A tyrosine on a loop, flanked by a lysine and a valine, marks the site considered here on a DUF4279 domain-containing protein from Undibacterium nitidum. Beside the loop, strands present further aromatic rings and a pair of aspartates. A 71-residue minibinder is edited against this surface, each trial building on the current lead, the best design so far. All structures and binding outcomes are computational estimates, and none has been measured.

Target sequence: MPRAYVYFHISGEYLPLDQITREMGMEPTEQWSKGDRGKYVNERHKSGWSLRGPLDESNTVLRDHIEAFLPILETRIEAVKRFSENFDTYLVSVGYYDETASPGLSLSRSMVSRIAALGLALDADLYFAKDK

Starting binder: MKELAKIKEDNITIVVYEDGDNIIIRQDSDGKVDEYVFARKDLGEEFFDFLQHIKHETRDKDYDALKKIIQ

The two are predicted to dock like this:
């Protein structure tokens, strides 16, 4: 079944995870320290802090996901900008598609400007499975 | 047994093989070895989850090679 989502990700060798949560004012969807065991890796190579966007995965339109998530990040833009100055930060877009869907990511000039103002790199993973 | 991809970053080596009906992901970190096994019929959803799991730790070219295993 086609599905899509977005998330905000902070990456670095070492992250002050508790401080990030406090300054963001939101619990992460996932977080880990370098060296932690992950679901698919025996040892995390870097630390991470992730926050999933608010829309349900059944909405396959990535533009909708980004548009809904930007105001949430903008509410705490000063914290996001500080993290972007000290760590690698991303807005990650993920789409899972099959032969019945056309993958794509379309952003307005305003959305691009807002992502840049937050200090975020934009990253997209569009997966296309041929055989169900 | 066929090697499909190999990723080396610092002290970590990840190798993906095909072995019959299974895809095996073997990781070696300073001599500590783990394996994760996917049934080939289950590669879609669970393999995508694996790819997202390693995304921020893997170089783009190596990540792209792993994505091609689905296709």
């Amino acid at each position: 079944m086609p599905r899509a989502y977005v998330y905000f990700h902070i990456s670095g060798e070492y992250l002050p995870l508790d401080q990030i949560t406090r300054e963001m004012g939101m619990e992460p969807t996932e977080q880990w320290s370098k060296g932690d065991r992950g679901k698919y890796v025996n040892e995390r190579h870097k630390s991470g802090w992730s926050l999933r966007g608010p829309l349900d995965e059944s909405n396959t339109v990535l533009r909708d996901h980004i548009e809904a998530f930007l105001p949430i990040l903008e509410t705490r833009i000063e914290a996001v900008k500080r993290f972007s100055e000290n760590f690698d930060t991303y807005l990650v877009s993920v789409g899972y598609y099959d032969e019945t869907a056309s993958p794509g990511l379309s952003l307005s000039r305003s959305m691009v400007s807002r992502i840049a103002a937050l200090g975020l790199a934009l990253d997209a993973d569009l997966y296309f499975a041929k055989d169900k | 047994m066929k090697e499909l991809a190999k990723i080396k970053e610092d002290n970590i080596t990840i190798v993906v093989y095909e072995d019959g009906d299974n895809i095996i992901i073997r990781q070696d970190s300073d001599g500590k070895v783990d394996e994760y096994v996917f049934a080939r019929k289950d590669l879609g959803e669970e393999f995508f989850d694996f790819l997202q799991h390693i995304k921020h730790e893997t170089r783009d070219k190596d990540y792209d090679a792993l994505k091609k295993i689905i296709q």

In the starting model, binder strands 3 and 4 meet the target loop around Tyr40. Binder helix 1 spans that loop and the target strands bearing Tyr7, Asp125 and Tyr127, and helix 2 also reaches target Tyr127. Edits always refer to binder positions.

Trial 1, Gln27Ile + Gln52Arg, is predicted to bind worse than the start. Gln27 on strand 3 originally hydrogen-bonds to the target loop's backbone, and Gln52 on helix 1 to target Tyr7, Asp125 and Tyr127. Isoleucine has no polar side-chain group and arginine may be too long, but the variant cannot be placed reliably, so neither explanation can be checked.

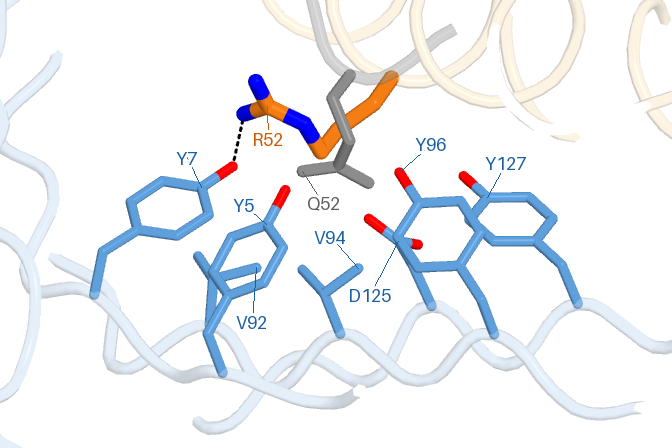
Gln52Arg, with the old side chain in gray, the new one in orange and target residues, including Tyr7, Asp125 and Tyr127, in blue. Each close-up shows one of several predicted models, with close polar atoms joined by dashes; only those that persist from model to model count as bonds in the text.

In trial 2, Asp34Leu + Tyr63His leaves computed binding about level, and neither edit is kept. On strand 4, Leu34 still rests against target Asn42 but gives up the salt bridge to target Arg37. In a binder loop, His63 retains the hydrogen bond to target Tyr127 and loses contact with target Asp125. The lost interactions appear dispensable, unless the edits offset each other.

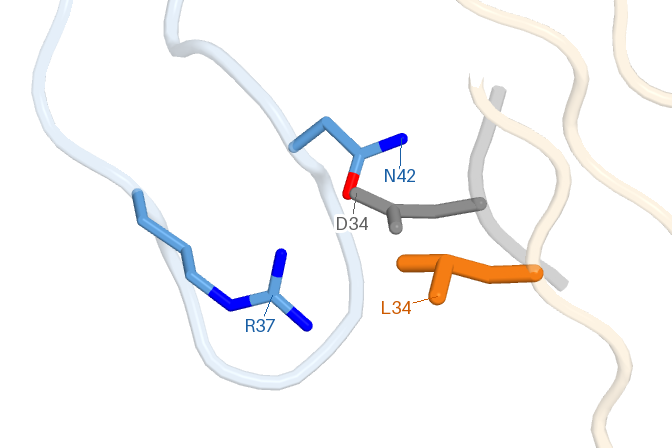
Asp34Leu beside target Arg37 and Asn42.

Trial 3 makes Tyr36Gly + Gln52Glu + Tyr63Lys + Lys67Ser, and computed binding goes down. The edits remove the strand 4 ring lying against target Tyr40 and alter the binder side chains around target Tyr127. Glu52 could also repel target Asp125, although no dependable complex emerges to separate these effects.

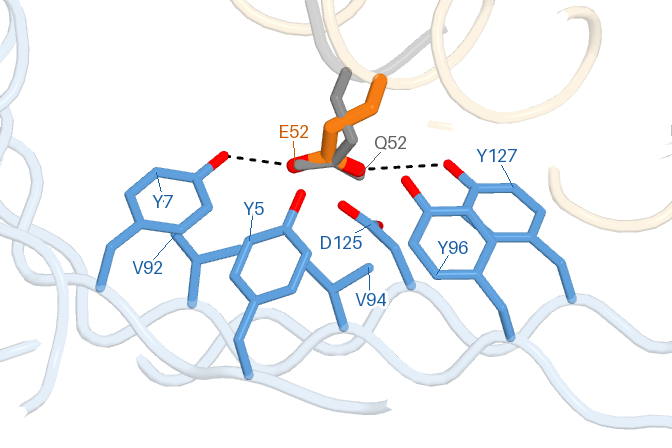
Gln52Glu among target Tyr7, Val94, Asp125 and Tyr127.

With Phe50His + Lys67Gln, trial 4 is predicted to bind worse. In the current lead, Phe50 on helix 1 contacts target Tyr40, and Lys67 on helix 2 lies along target Tyr127. Both replacements offer less nonpolar surface, a possible cost against aromatic rings, but their placement is uncertain.

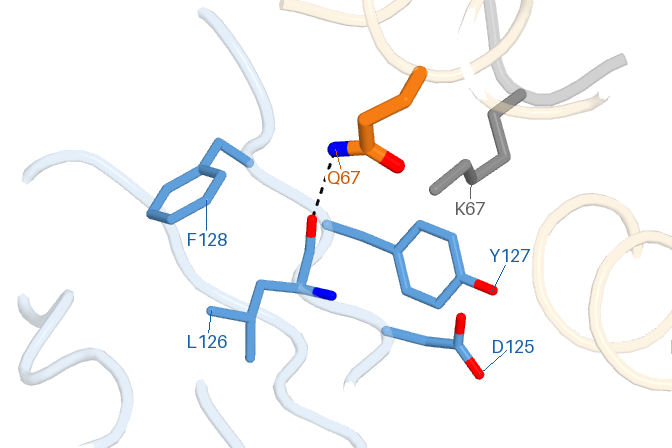
Lys67Gln near target Asp125, Leu126, Tyr127 and Phe128.

Trial 5, Lys32Glu + Gln52Arg, lowers computed binding and yields no trustworthy arrangement. Lys32 on strand 4 bonds to target Asn42 through its backbone, which glutamate could also do, though the new charge might repel target Glu43. Gln52Arg is shared with trial 1, making it a suspect without isolating it.

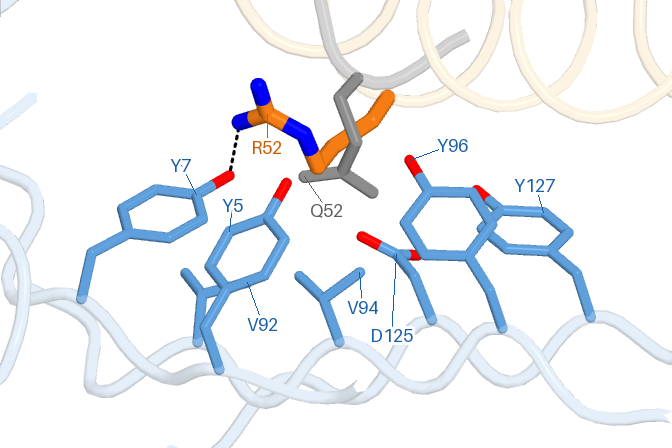
Gln52Arg facing target Tyr7, Val94, Asp125 and Tyr127.

In trial 6, Lys55Met alone brings computed binding down. Lys55 on helix 1 forms salt bridges with target Asp123 and Asp125. The variant's contacts are unresolved, but methionine is similarly long and uncharged, which suggests that this acidic patch favors a positive partner.

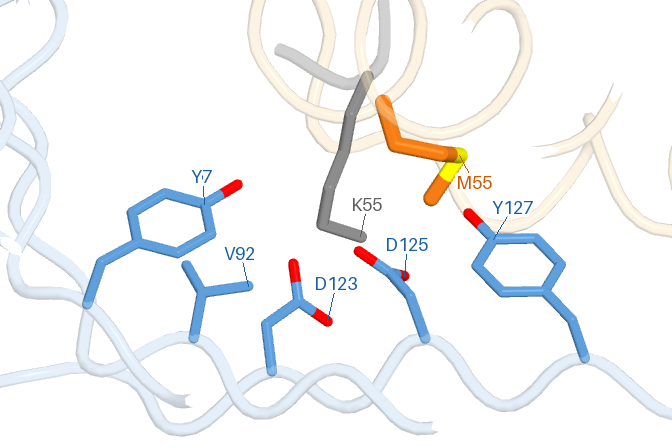
Lys55Met opposite target Asp123 and Asp125.

Trial 7 combines Asp10Phe + His56Asp + Tyr63Lys + Ile70Gln and is predicted to bind worse. Binder Asp10, His56 and Tyr63 originally hydrogen-bond to target His45, Tyr7 and the Asp125/Tyr127 pair, respectively, while binder Ile70 only grazes target Phe128. Disrupting those bonds could explain the result, but the model settles on no clear binding mode.

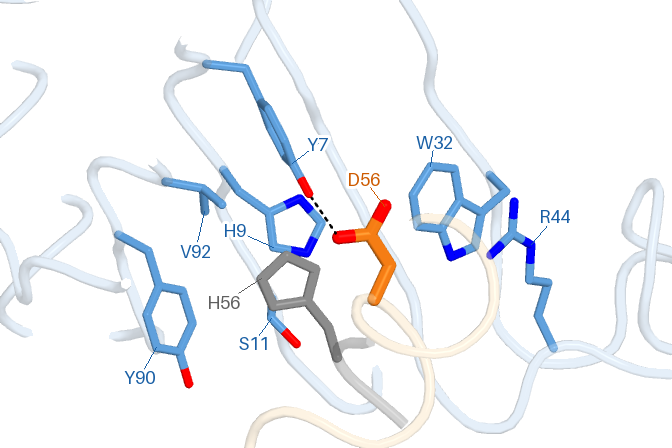
His56Asp amid target Tyr7, His9, Trp32 and Arg44.

For Tyr36Ile + Asp49Asn + Phe50Tyr + Lys55Gln in trial 8, computed binding goes down, so the start remains the current lead. The first three edits surround target Tyr40, and those at 49 and 55 remove charges paired with target Lys39 and the target's aspartates. Losing Lys55 may suffice, as in trial 6; without a reliable structure or separate variants, the other edits cannot be judged.

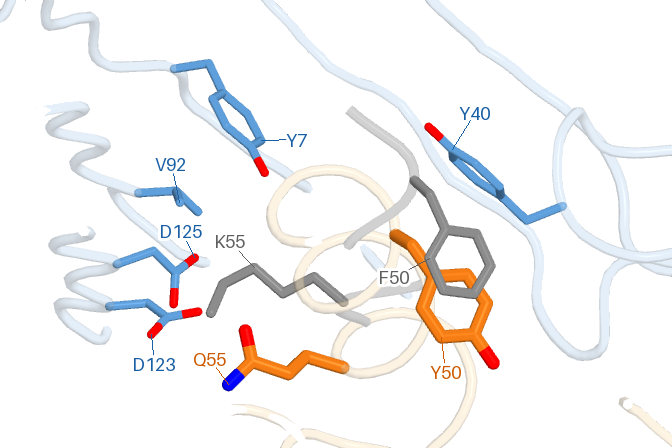
Lys55Gln and Phe50Tyr with target Tyr40, Asp123 and Asp125.

Trial 9, Ile24Val + Tyr36Asn + His56Gln + Glu57Asp, is predicted to bind better and becomes the current lead. Asn36 stays against target Tyr40 and adds a hydrogen bond to its backbone. On helix 1, Gln56 preserves the contacts with target Tyr7 and His9 while reaching target Trp32 and Arg44. The shorter Asp57 keeps the salt bridge to target Arg44 and the bond to the backbone of target His45.

Position 24, on strand 3, has no persistent target contact in either form, and binder Gln27 releases the loop as binder Asp34 engages it further. The new amides, able to donate and accept hydrogen bonds, plausibly suit this polar surface, but the gain belongs to the set.

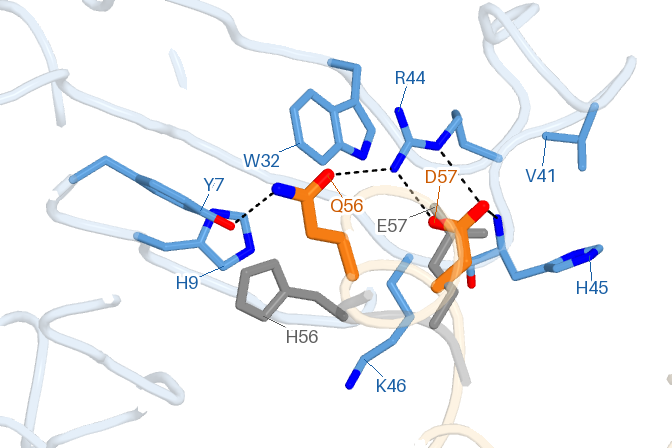
His56Gln and Glu57Asp with target Tyr7, Trp32, Arg44 and His45.

Trial 10 introduces Phe48His + Asp57Val, and computed binding falls sharply. Phe48 on helix 1 had packed against target Tyr96 and Tyr127, while Asp57 paired with target Arg44. A polar ring in an aromatic patch and a hydrocarbon beside a charge both look like mismatches, though the variant has no well-defined position on the target.

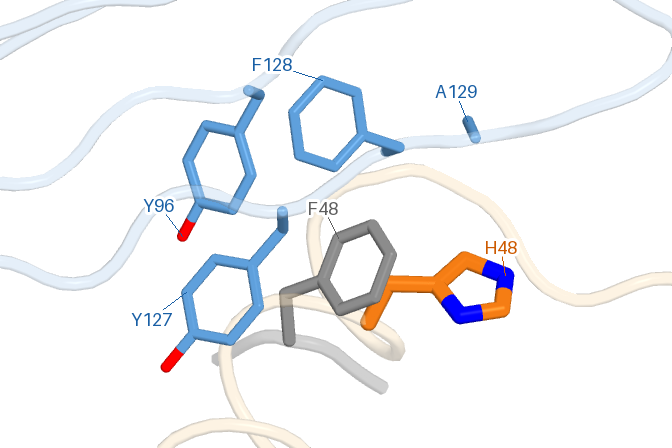
Phe48His, superimposed on the earlier design's pose, near target Tyr96 and Tyr127.

With Ser29Val + Thr58Phe in trial 11, computed binding goes up sharply, and both edits are carried forward. Ser29 on strand 3 had only brushed target His45, and Thr58, in the loop after helix 1, had scarcely reached target Lys46. Both replacements now pack against target His45. Nonpolar cover for its ring probably helps, even as binder Ile12 loses contact with it, but the share of each edit is unknown.

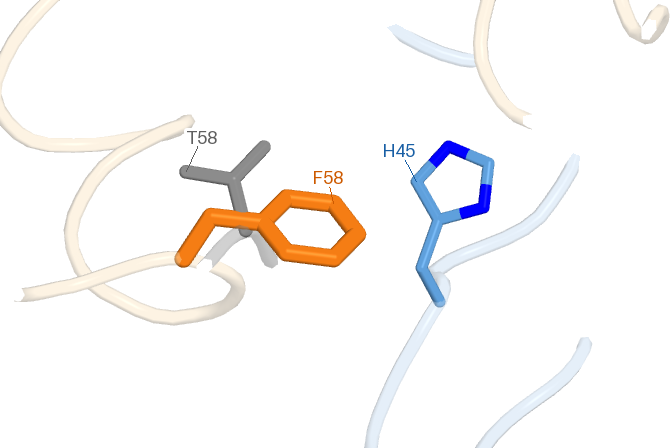
Thr58Phe beside target His45.

Trial 12, Val29Thr + Gln71Lys, is predicted to bind far worse. Threonine resembles valine in shape but replaces a methyl with a hydroxyl, and the packing against target His45 disappears. The binder's terminal residue merely skims the target before and after. This points toward position 29 without proving it, and binder Arg59 also loses contact with target Tyr7 and Val92.

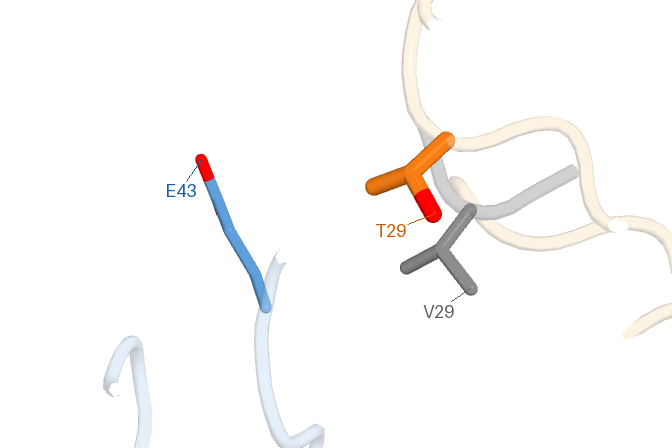
Val29Thr near target Glu43, with the old binder superimposed on the new pose.

In trial 13, Glu45Ser + Asp49Gly produces a large drop in computed binding. These helix 1 acids had formed salt bridges with target Arg3 and Lys39, respectively, and Asp49 also hydrogen-bonded to and lay against target Tyr40. Their small, neutral replacements hardly reach the target. Lost charge pairing is a likely cause, and glycine may also loosen the helix.

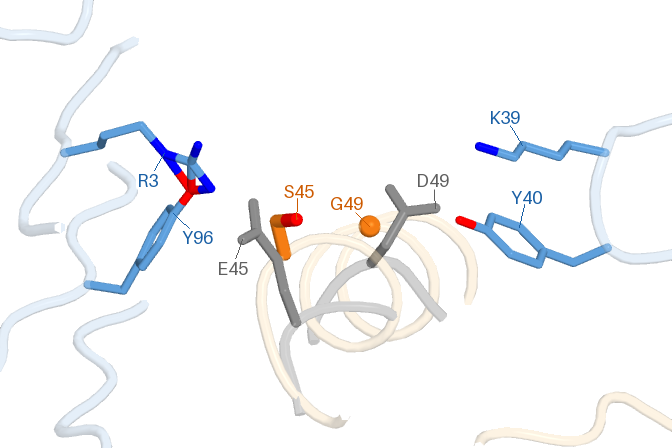
Asp49Gly and Glu45Ser with target Arg3, Lys39, Tyr40 and Tyr96.

Glu45Trp, the sole edit in trial 14, is predicted to make binding much worse. Tryptophan finds packing against target Met1, Tyr96 and Tyr97 but forfeits the salt bridge to target Arg3. Some binder contacts with target Tyr40 also vanish. Added bulk apparently does not make up for the charge pair.

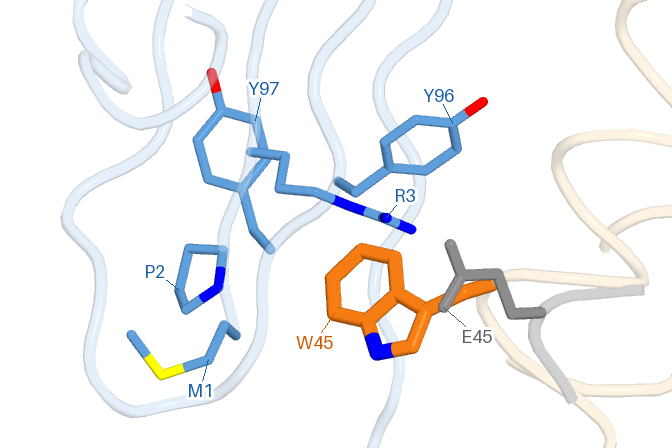
Glu45Trp among target Met1, Arg3, Tyr96 and Tyr97.

Trial 15 makes Glu46Asn, and computed binding goes down steeply. Either side chain at this helix 1 position has only marginal contact with target Tyr40, so the local contacts do not explain the result. The binder shifts as a whole, however, separating its Val29 from target His45 and breaking the salt bridge between its Lys32 and target Glu43.

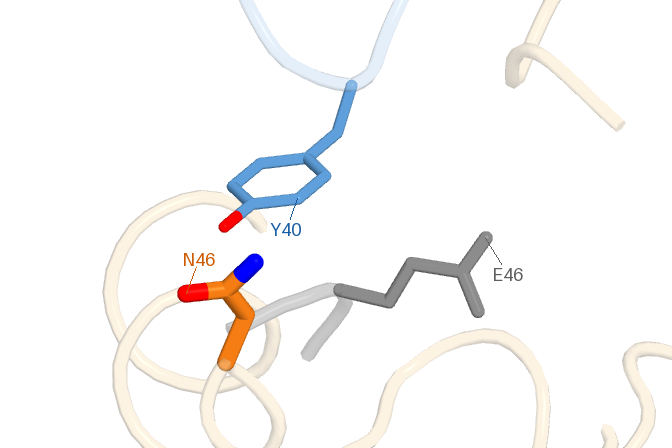
Glu46Asn near target Tyr40, with the old binder superimposed on the new pose.

With Asn36Leu, trial 16 is predicted to bind worse. Leucine on strand 4 still lies against target Tyr40 but cannot hydrogen-bond to its backbone, and binder Asp34 loses its bond to the backbone of target Asn42. Since leucine and asparagine are similar in size, the polar amide appears to be what matters.

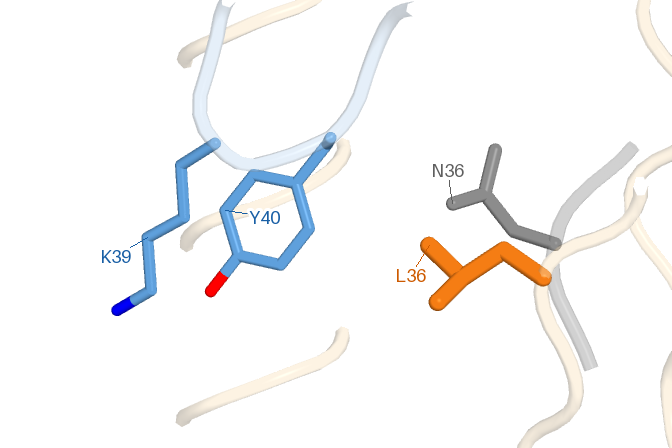
Asn36Leu beside target Lys39 and Tyr40.

Trial 17, Val29Tyr + Glu45Asp + Glu46Gln + Leu51Tyr, lowers computed binding, leaving the trial 11 design as the current lead. Tyr29 still meets target His45, Asp45 still pairs with target Arg3, Gln46 remains peripheral, and Tyr51 on helix 1 gains packing against target Tyr127. These contacts offer no clear cause, although losses elsewhere, including the bond from binder Arg59 to target Tyr7, may contribute.

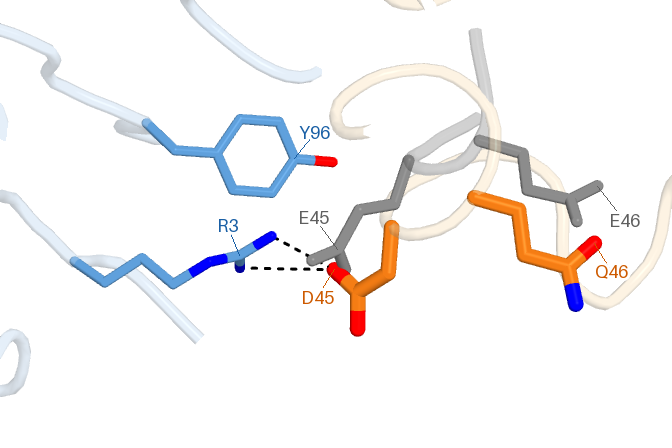
Glu45Asp and Glu46Gln with target Arg3 and Tyr96.

In trial 18, Phe50Tyr raises computed binding and is kept. The helix 1 ring contacts target Tyr40 as before, with no hydrogen bond to the target seen for the added hydroxyl. Elsewhere, binder Lys67 gains a salt bridge to target Asp125, and binder Lys67 and Gln71 bond to the backbone of target Leu126 and Phe128, while binder Gln27 and Gln52 lose some contacts. The benefit may therefore be indirect. The same edit appeared in trial 8, showing how a combination can conceal an edit that helps in another setting.

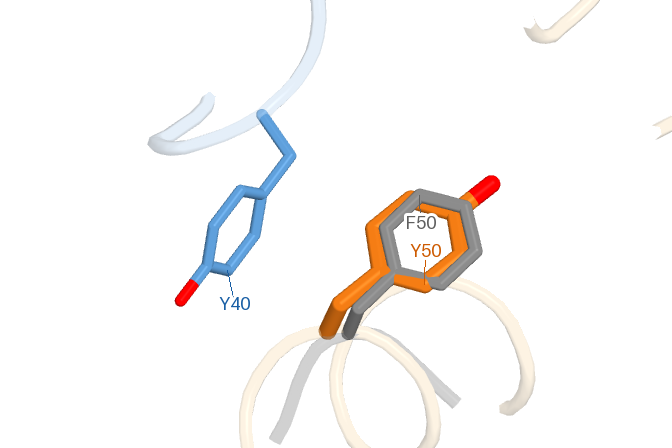
Phe50Tyr beside target Tyr40.

The best design overall comes from trial 18 and carries Ile24Val + Ser29Val + Tyr36Asn + Phe50Tyr + His56Gln + Glu57Asp + Thr58Phe. It is predicted to bind far better than the start, with a confidently modelled interface.

Final binder: MKELAKIKEDNITIVVYEDGDNIVIRQDVDGKVDENVFARKDLGEEFFDYLQHIKQDFRDKDYDALKKIIQ

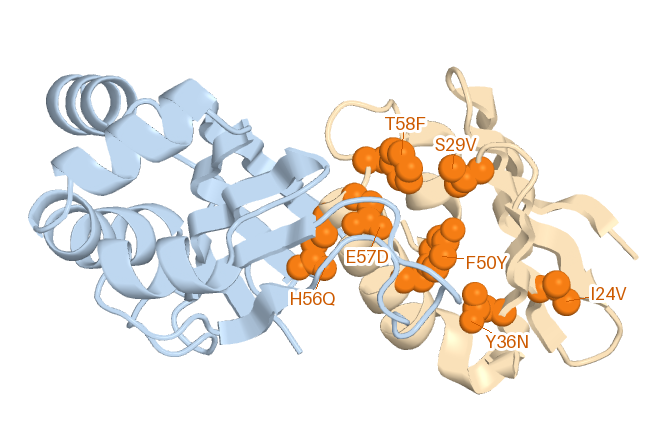
The final complex, with the target in pale blue, the binder in pale orange and side chains that differ from the start as orange spheres.

The predictions favor a binder that holds the target loop through both packing and hydrogen bonds. Around target Tyr40, this means aromatic rings at binder positions 38, 50 and 53, with tyrosine preferred to phenylalanine at 50, and polar side chains at 34 and 36 that reach the loop's backbone. Target His45 is best served by the nonpolar binder pair Val29 and Phe58, and target Arg44 by binder Gln56 and an acid at 57.

Across the rest of the site, the models favor matched charges: binder acids at 45 and 49 for target Arg3 and Lys39, and binder Lys55, Arg59 and Lys67 for target Asp123 and Asp125. Binder Phe48 covers target Tyr96 and Tyr127, while binder Gln52 bonds to target Asp125 and Tyr127, though neither is tested alone. Single edits argue against removing the charge at binder positions 45, 46 or 55, or exchanging the amide at 36 for a hydrocarbon. Combined edits suggest, less firmly, avoiding a charge at 52, a small polar residue at 29, histidine at 48 and loss of the acids at 49 and 57.